# Editing an antibody Fv against a Bacillus DUF3908 family protein

The target is a DUF3908 family protein from Bacillus: MEEFKNYFGMYNIFNETHFYYSKLESLFDEFIKENEIKLVYSKKPFDPENAEHYFFLESGELVVVKIEGEHNTIEFSDSKIVGKKLEYSGVRKASLTITFENGREIEFNSADCNEAHEVRYVELIKNMYKTV

The starting Fv, numbered sequentially along each chain: VH: QVQLVQSGAEVKKPGASVKVSCKASGYTYNNYVIHWVRQAPGQGLEWMGRIVFDDGDTKYAPRLQDRVTMTRDTSTSTVYMELSSLRSEDTAVYYCASPRGETLYWGQGTTVTVSS VL: DVVMTQSPLSLPVTLGQPASISCKSSQSLQDDNGNDYLNWFQQRPGQSPRRLIYQAEFRAPGVPDRFSGSGSGTDFTLKISRVEAEDVGVYYCLQTFNDPPLFGQGTRLEIK

Predicted complex (target, then binder):
């Protein structure tokens, strides 16, 4: 959960409330209880039109939230994880592919944010491999 | 892709008001915020306030809140900053700025000169 | 009520040498999650400001890696590992944790 709040903090330059993510804040009040969240991972967290937020729940469910301007998509999945493959090289490159029971695959890559955060994302990806 | 284009330079007398515009382009939706920052000649930057474009909500610097008004026109994607009861110390370059992701985009600046 | 103090206010630097600029806040800029709401801006002569560093340490897109930010809480530093001619300008810190947002007074960097 700290990772999720950190992304909002990085977006707020002038000590503003998180107006770009107001819909995400209401998500906690309506759809997702904070204490149910095991891990959060975001792709393109600084692109409010293309950001994807992955919530791995303590229940084993995966919730994927997409904010596309004024349009929101919330997808719940209870498909079991049946495989995971971690590849990494040096301190700046990592890729985690998670395979689900229904045949879906999701790749998480240290380039999922931007160049400034690659080292941090490698650590996030390694932690995800250990946790999920 | 985000661009902020401001209105032209203004010369005003003390006691008058000035209204500076900032037209935004490159946003797909109305979920952005416009800040106003000014810079007196040879001096530093001063935050004046901001407006949320979606609902028009405003917050002003306490030093200026009695004299500044910010509004927006959703049909033209334009925000306005109006400063009233002008004084010579209000002579400055006025910038609009808008965050998008990690980048803070700036308008080109509008010079407002207050002289008798 | 937050006071942002930069030092030095004037910084003459020899081309190719490092430069260091300090920014101190009278109140902590760190939230409960350890994020520091401190930004660094560069303003070249005649230009609009440009953000260099956000959240104390992260370079904005397109900013050369010779710029780095460090510090936490109340004490922050901007470093330029090797000053180039294009680095001439005024550098401002900005806090956005406490209302209202406040800039430091600026540090003028010049090549001597």
């Amino acid at each position: 959960m700290e990772e999720f709040k950190n992304y909002f903090g990085m977006y707020n330059i002038f000590n503003e409330t998180h107006f770009y993510y107001s819909k995400l804040e209401s998500l906690f009040d309506e759809f997702i209880k904070e204490n149910e969240i095991k891990l959060v991972y975001s792709k393109k967290p600084f692109d409010p039109e293309n950001a994807e937020h992955y919530f791995f729940l303590e229940s084993g469910e995966l919730v994927v939230v997409k904010i596309e301007g004024e349009h929101n998509t919330i997808e719940f999945s209870d498909s079991k994880i049946v495989g995971k493959k971690l590849e990494y090289s040096g301190v700046r490159k990592a890729s985690l592919t998670i395979t689900f029971e229904n045949g879906r695959e999701i790749e998480f890559n240290s380039a999922d944010c931007n160049e400034a955060h690659e080292v941090r994302y490698v650590e996030l990806i390694k932690n995800m491999y250990k946790t999920v | 892709q985000v661009q902020l284009v401001q209105s032209g330079a203004e010369v005003k007398k003390p006691g008058a008001s000035v209204k500076v515009s900032c037209k935004a382009s490159g946003y797909t939706y109305n979920n952005y915020v416009i800040h106003w920052v000014r810079q007196a000649p040879g001096q530093g930057l001063e935050w004046m306030g901001r407006i949320v474009f979606d609902d028009g909500d405003t917050k002003y610097a306490p030093r200026l809140q009695d004299r500044v008004t910010m509004t927006r026109d959703t049909s033209t994607s334009t925000v306005y900053m109006e400063l009233s009861s002008l004084r010579s110390e209000d002579t400055a370059v006025y910038y609009c700025a808008s965050p998008r992701g990690e980048t803070l985009y700036w308008g080109q600046g509008t010079t407002v000169t207050v002289s008798s | 009520d937050v006071v942002m103090t930069q030092s030095p206010l004037s910084l003459p630097v020899t081309l190719g040498q490092p430069a260091s600029i300090s920014c101190k806040s009278s109140q902590s800029l760190q939230d409960d999650n350890g994020n520091d709401y401190l930004n660094w801006f560069q303003q070249r002569p005649g230009q609009s400001p440009r953000r260099l560093i956000y959240q104390a340490e992260f370079r904005a897109p397109g900013v050369p890696d010779r710029f780095s930010g460090s510090g936490s809480g109340t004490d922050f530093t901007l470093k330029i590992s090797r000053v180039e001619a294009e680095d001439v300008g005024v550098y401002y810190c900005l806090q956005t944790f406490n209302d209202p947002p406040l800039f430091g007074q600026g540090t003028r960097l010049e090549i001597k």

All structures and binding outcomes here are computed predictions, not laboratory measurements.

## Round 1

Heavy N31M and heavy E102W together make predicted binding far weaker, so the starting design remains the parent. Heavy N31, in CDR-H1, only grazes target Y20, whereas heavy E102, in CDR-H3, lies against target F46 and hydrogen bonds to target N114. The variant cannot be placed reliably on the target. Tryptophan may be too bulky here, though its effect cannot be separated from the methionine's.

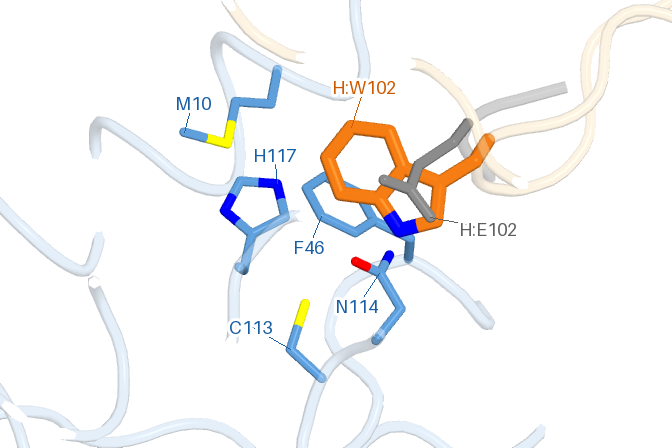
Heavy E102W overlaid on the parent's pose, with the old side chain gray, the new one orange, and target residues including F46, N114 and H117 blue. Only one of the repeated predictions is pictured each time, with dashes for its possible hydrogen bonds; the discussion ignores those that don't recur across predictions.

## Round 2

With heavy R100Y, light N33Y and light N98Q, predicted binding is about the same, and the parent stays. In CDR-H3, heavy Y100 still meets target P48 but gives up arginine's salt bridge to target E49. In CDR-L1, light Y33 trades target K5 for E2 and N6, hydrogen bonding to E2. In CDR-L3, light Q98 loses the bond from its backbone to target N15. The gains and losses may simply cancel.

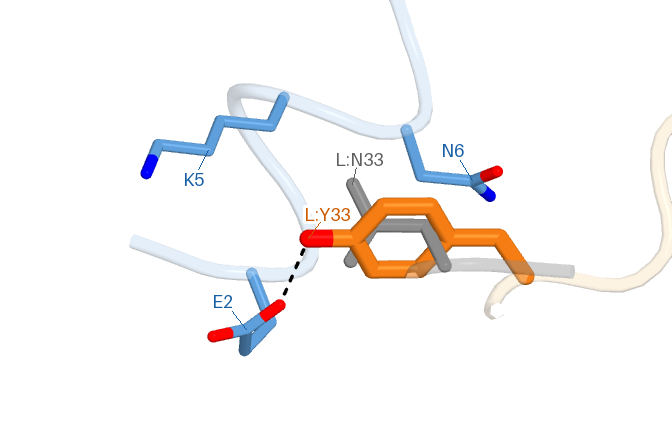
Light N33Y beside target E2, K5 and N6.

## Round 3

The variant carrying heavy K59R, P99R and G101W comes out far behind the parent in the prediction. The original residues make only glancing contact: heavy K59 in CDR-H2 with target N15 and E16, and the CDR-H3 pair with target Y11, I13 and F46. No dependable complex emerges. Proline and glycine often set a loop's shape, so large replacements may distort CDR-H3.

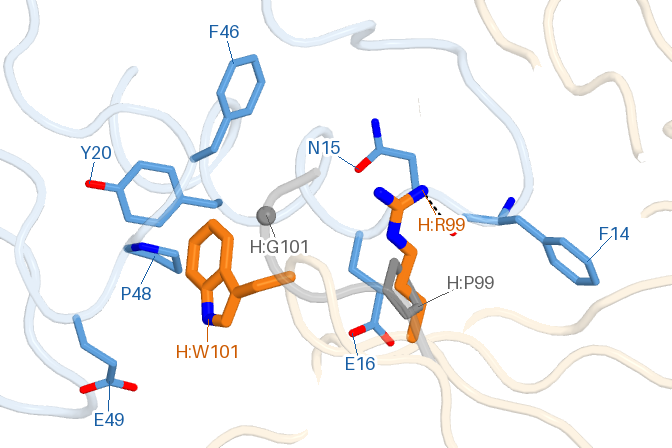
Heavy P99R and G101W with target residues including F14, E16, F46 and E49.

## Round 4

Light N33Y and N35Y, both in CDR-L1, give a design predicted to bind far more weakly. In the parent, light N33 rests on target K5 and light N35 hydrogen bonds to target N6; the variant has no convincing binding mode. Since light Y33 is tolerated in round 2, suspicion falls on light Y35, or on crowding between the two rings.

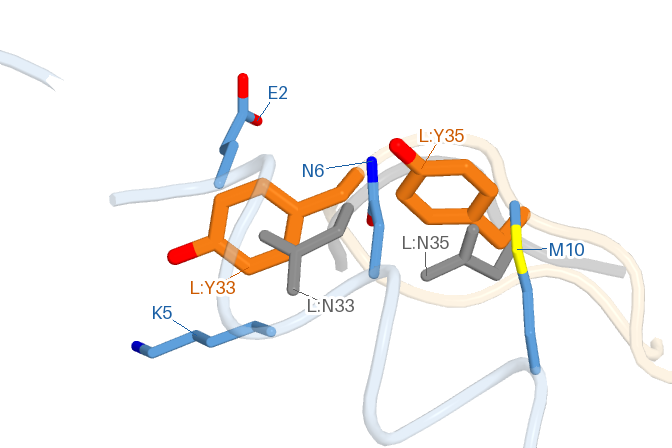
Light N33Y and N35Y overlaid on the parent's pose, near target E2, K5, N6 and M10.

## Round 5

Heavy Y32D, heavy V52S and light F58N score far below the parent in the prediction. Heavy Y32, in CDR-H1, has no consistent target contact, but heavy V52 in CDR-H2 touches target F19, and light F58 in CDR-L2 covers target M10 and H117. Smaller polar side chains plausibly sacrifice that packing, although the variant's placement is too uncertain to confirm it.

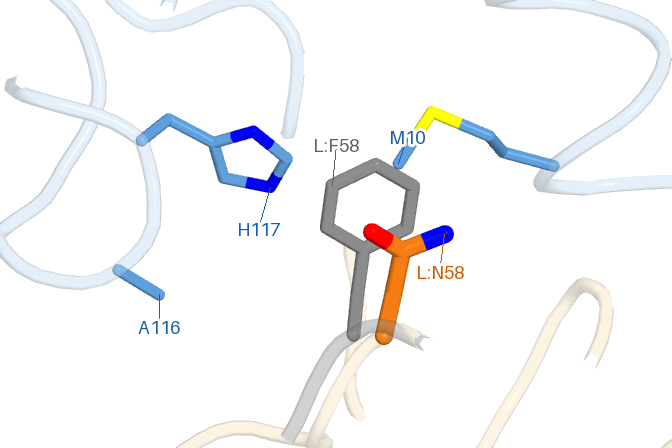
Light F58N with target M10, A116 and H117.

## Round 6

Heavy P99N, light T96D and light P101L make predicted binding far stronger, and this design becomes the parent. Heavy P99 only brushes target I13, while the asparagine sits against target E16 and hydrogen bonds to it, as an amide donor readily does with a carboxylate. In CDR-L3, light T96 bonds to the backbone of target I13, whereas light D96 bonds to that of F14. Light L101 keeps proline's contact with target F14, offering the ring a larger hydrocarbon partner.

The whole Fv also shifts. Heavy V33 now meets target E16, heavy H35 hydrogen bonds to it, and light Y37 bonds to the backbone of target G9. Heavy W47 leaves target F14, and light N35 loses its bond to target N6. Better engagement of target E16 is a likely contributor, but no single edit can take the credit.

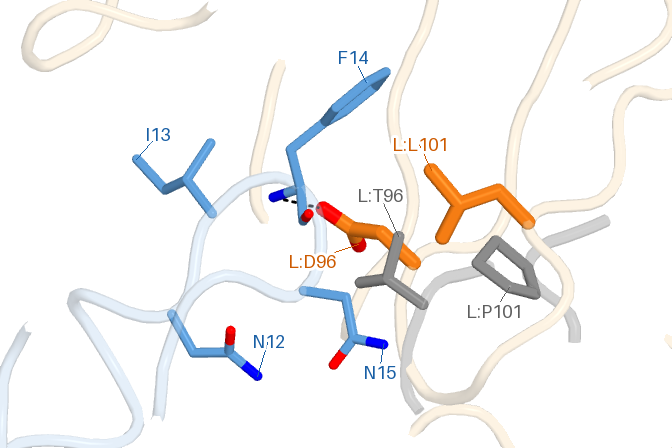
Light T96D and P101L along target N12, I13, F14 and N15.

## Round 7

Adding heavy V52I and light Q55N leaves predicted binding weaker, and neither edit is kept. Heavy V52 now only skims target H18 and F19, and isoleucine makes fuller contact with F19. In CDR-L2, light N55 touches target M10 just as the longer glutamine does. These contacts do not explain the decline.

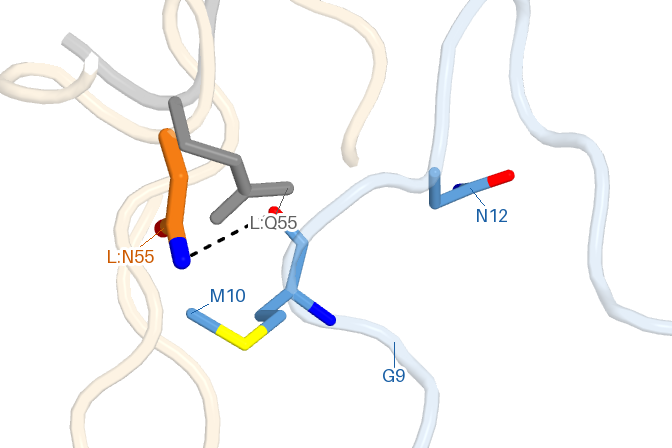
Light Q55N near target G9, M10 and N12.

## Round 8

With heavy E102L and light D99E, the Fv is predicted to bind more tightly, and both edits carry forward. Heavy L102 gives up glutamate's hydrogen bond to target N114 but touches target I13 as well as F46, a hydrophobic pair that probably suits leucine better than a charge. Target N114 finds a new partner in light Y54, a framework residue, and light Q55 gains a bond to the backbone of target M10. In CDR-L3, light E99 leans on target N15 without aspartate's hydrogen bond.

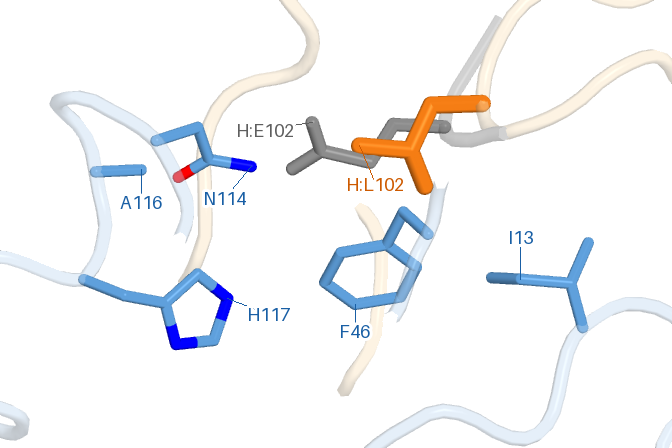
Heavy E102L among target I13, F46, N114 and H117.

## Round 9

Heavy Y29W with light D96G comes out far behind in the prediction. In CDR-H1, heavy Y29 lies on target E68 and G69, while tryptophan relocates to target Y20, K23, P48 and I67. Light G96 loses both the packing and the backbone hydrogen bond at target F14. Heavy L102 also lets go of target I13, and light Y37 loses its bond to target G9. The centre of the interface appears to loosen more than new contacts can repay.

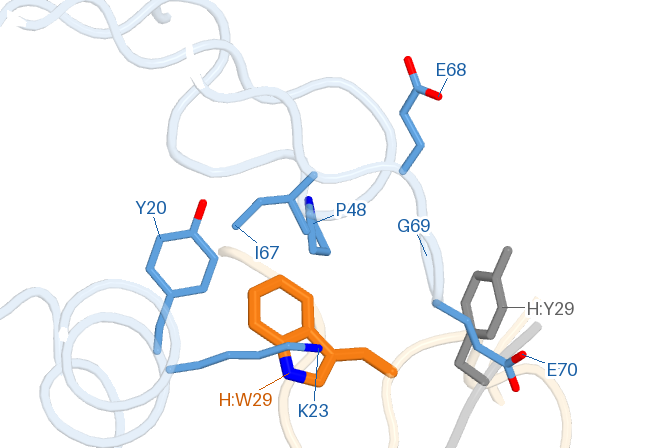
Heavy Y29W with target Y20, K23, P48 and I67 through E70.

## Round 10

Heavy N30H, heavy D54W and light D96Y together weaken predicted binding. Heavy N30 in CDR-H1 and heavy D54 in CDR-H2 both lie near target E70. Replacing the aspartate removes a like-charge pairing, but neither new side chain settles on the target. Light Y96 contacts target I13 and F14 without the backbone hydrogen bond, and light E99 slips off target N15. As in round 9, losing light D96 may matter.

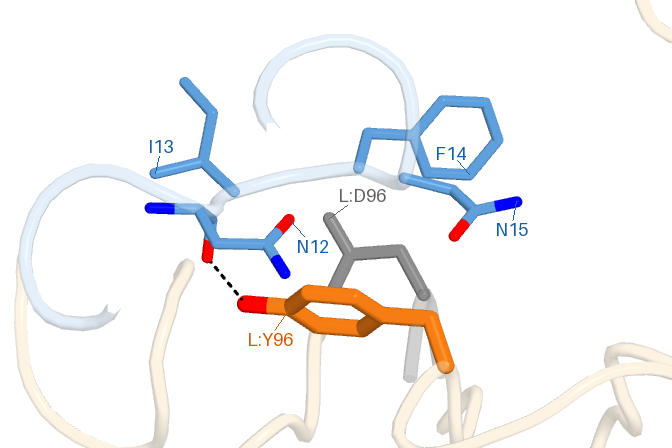
Light D96Y beside target N12, I13, F14 and N15.

## Round 11

The combination of heavy N31D, heavy L102E and light N33F scores below the parent in the prediction. Heavy 31 remains peripheral. Glutamate at heavy 102 reclaims target N114, apparently at light Y54's expense, and leaves target I13, reversing the exchange of round 8. Light F33 lies on target K5 and N6 but lacks the asparagine's hydrogen bonds to N6. Either loss could account for the result.

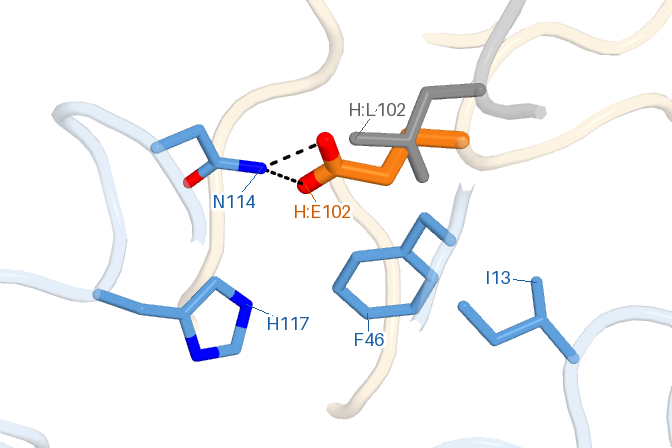
Heavy L102E with target I13, F46, N114 and H117.

## Round 12

With heavy L102F, light N33P and light Y37H, predicted binding is far weaker. Heavy F102 reaches beyond leucine's partners to target Y11, N114 and H117, but light Y54 loses its hold on target F46 and N114, suggesting that the rings compete for space. In CDR-L1, light P33 loses the hydrogen bonds to target N6, and light H37 bonds to the backbone of target N12 instead of G9. One residue's wider reach need not improve the whole interface.

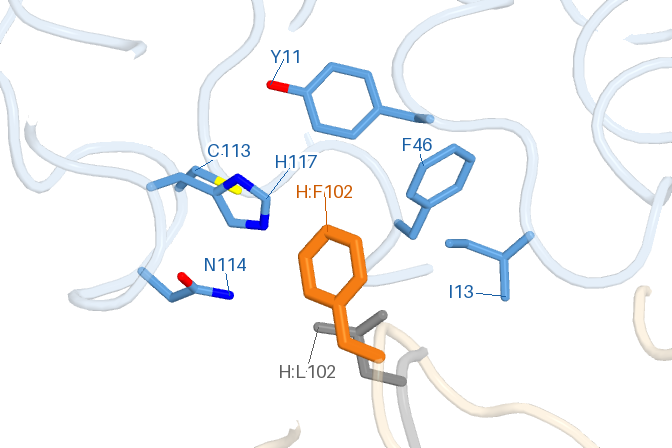
Heavy L102F among target Y11, I13, F46, N114 and H117.

## Round 13

Heavy N30H, light N35Y and light Y54A yield an Fv predicted to bind far more weakly, with no trustworthy placement. In the parent, light Y54 nestles against target I13, F46 and H117 and hydrogen bonds to N114 and H117; alanine has neither the ring nor the hydroxyl for this. Light N35 touches target M10, and tyrosine there also accompanies the setback in round 4, so both light edits are suspects. Heavy N30 hardly reaches target E70 and seems a less likely cause.

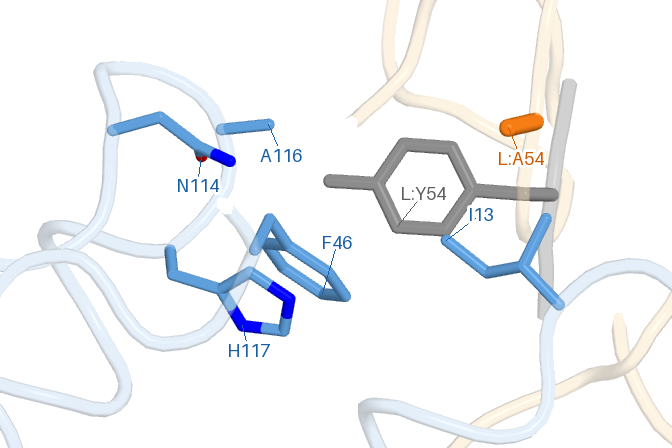
Light Y54A with target I13, F46, N114 and H117.

## Round 14

Heavy N31G, heavy R100Y and light N33Y come out ahead in the prediction and are kept. Heavy 31 swaps a faint contact with target G69 for one with F19. Heavy Y100 replaces the salt bridge to target E49 with a hydrogen bond and lays its ring against target P48 and E49, while heavy Y29 also gains target P48. Light Y33 covers target K5 and N6, exchanging the hydrogen bonds to N6 for one to the backbone of target E2.

Both tyrosines also appear in round 2, without net gain. The difference could lie in the shifted parent, the absence of light N98Q, or the flexibility of heavy G31.

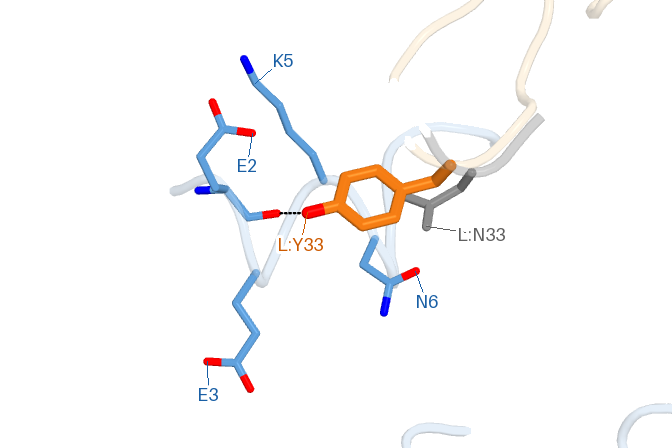
Light N33Y beside target E2, E3, K5 and N6.

## The final design and what the target favors

The best design combines the edits of rounds 6, 8 and 14 and is predicted to bind far more tightly than the start: VH: QVQLVQSGAEVKKPGASVKVSCKASGYTYNGYVIHWVRQAPGQGLEWMGRIVFDDGDTKYAPRLQDRVTMTRDTSTSTVYMELSSLRSEDTAVYYCASNYGLTLYWGQGTTVTVSS VL: DVVMTQSPLSLPVTLGQPASISCKSSQSLQDDYGNDYLNWFQQRPGQSPRRLIYQAEFRAPGVPDRFSGSGSGTDFTLKISRVEAEDVGVYYCLQDFNEPLLFGQGTRLEIK

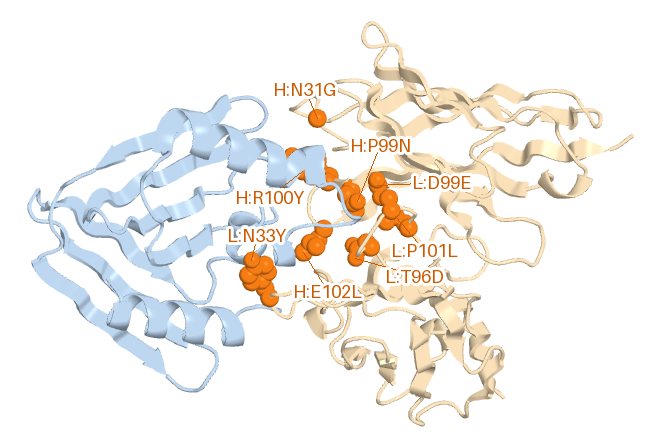
The final complex, with the target pale blue, the binder pale orange, and side chains that differ from the start as orange spheres.

Because every round bundles edits, preferences at single positions are inferences. The predictions favor a largely hydrophobic enclosure for target F14, built from heavy L104 and light F41, L94 and L101. Beside it they favor compact polar residues: light D96 for the backbone of target F14, and heavy N99 and H35 for target E16.

At target I13 and F46, the favored arrangement is a medium aliphatic side chain at heavy 102, leaving light Y54 room to hydrogen bond to target N114 and H117, with aromatic light F58 over target M10. Tyrosines that both pack and hydrogen bond suit heavy 100 at target P48 and E49, light 33 at target E2, K5 and N6, and light 37 at target G9.

The predictions disfavor designs that put large rings at heavy 101, heavy 102 or light 35, replace light D96 with glycine or tyrosine, or strip the rings from light Y54 or F58.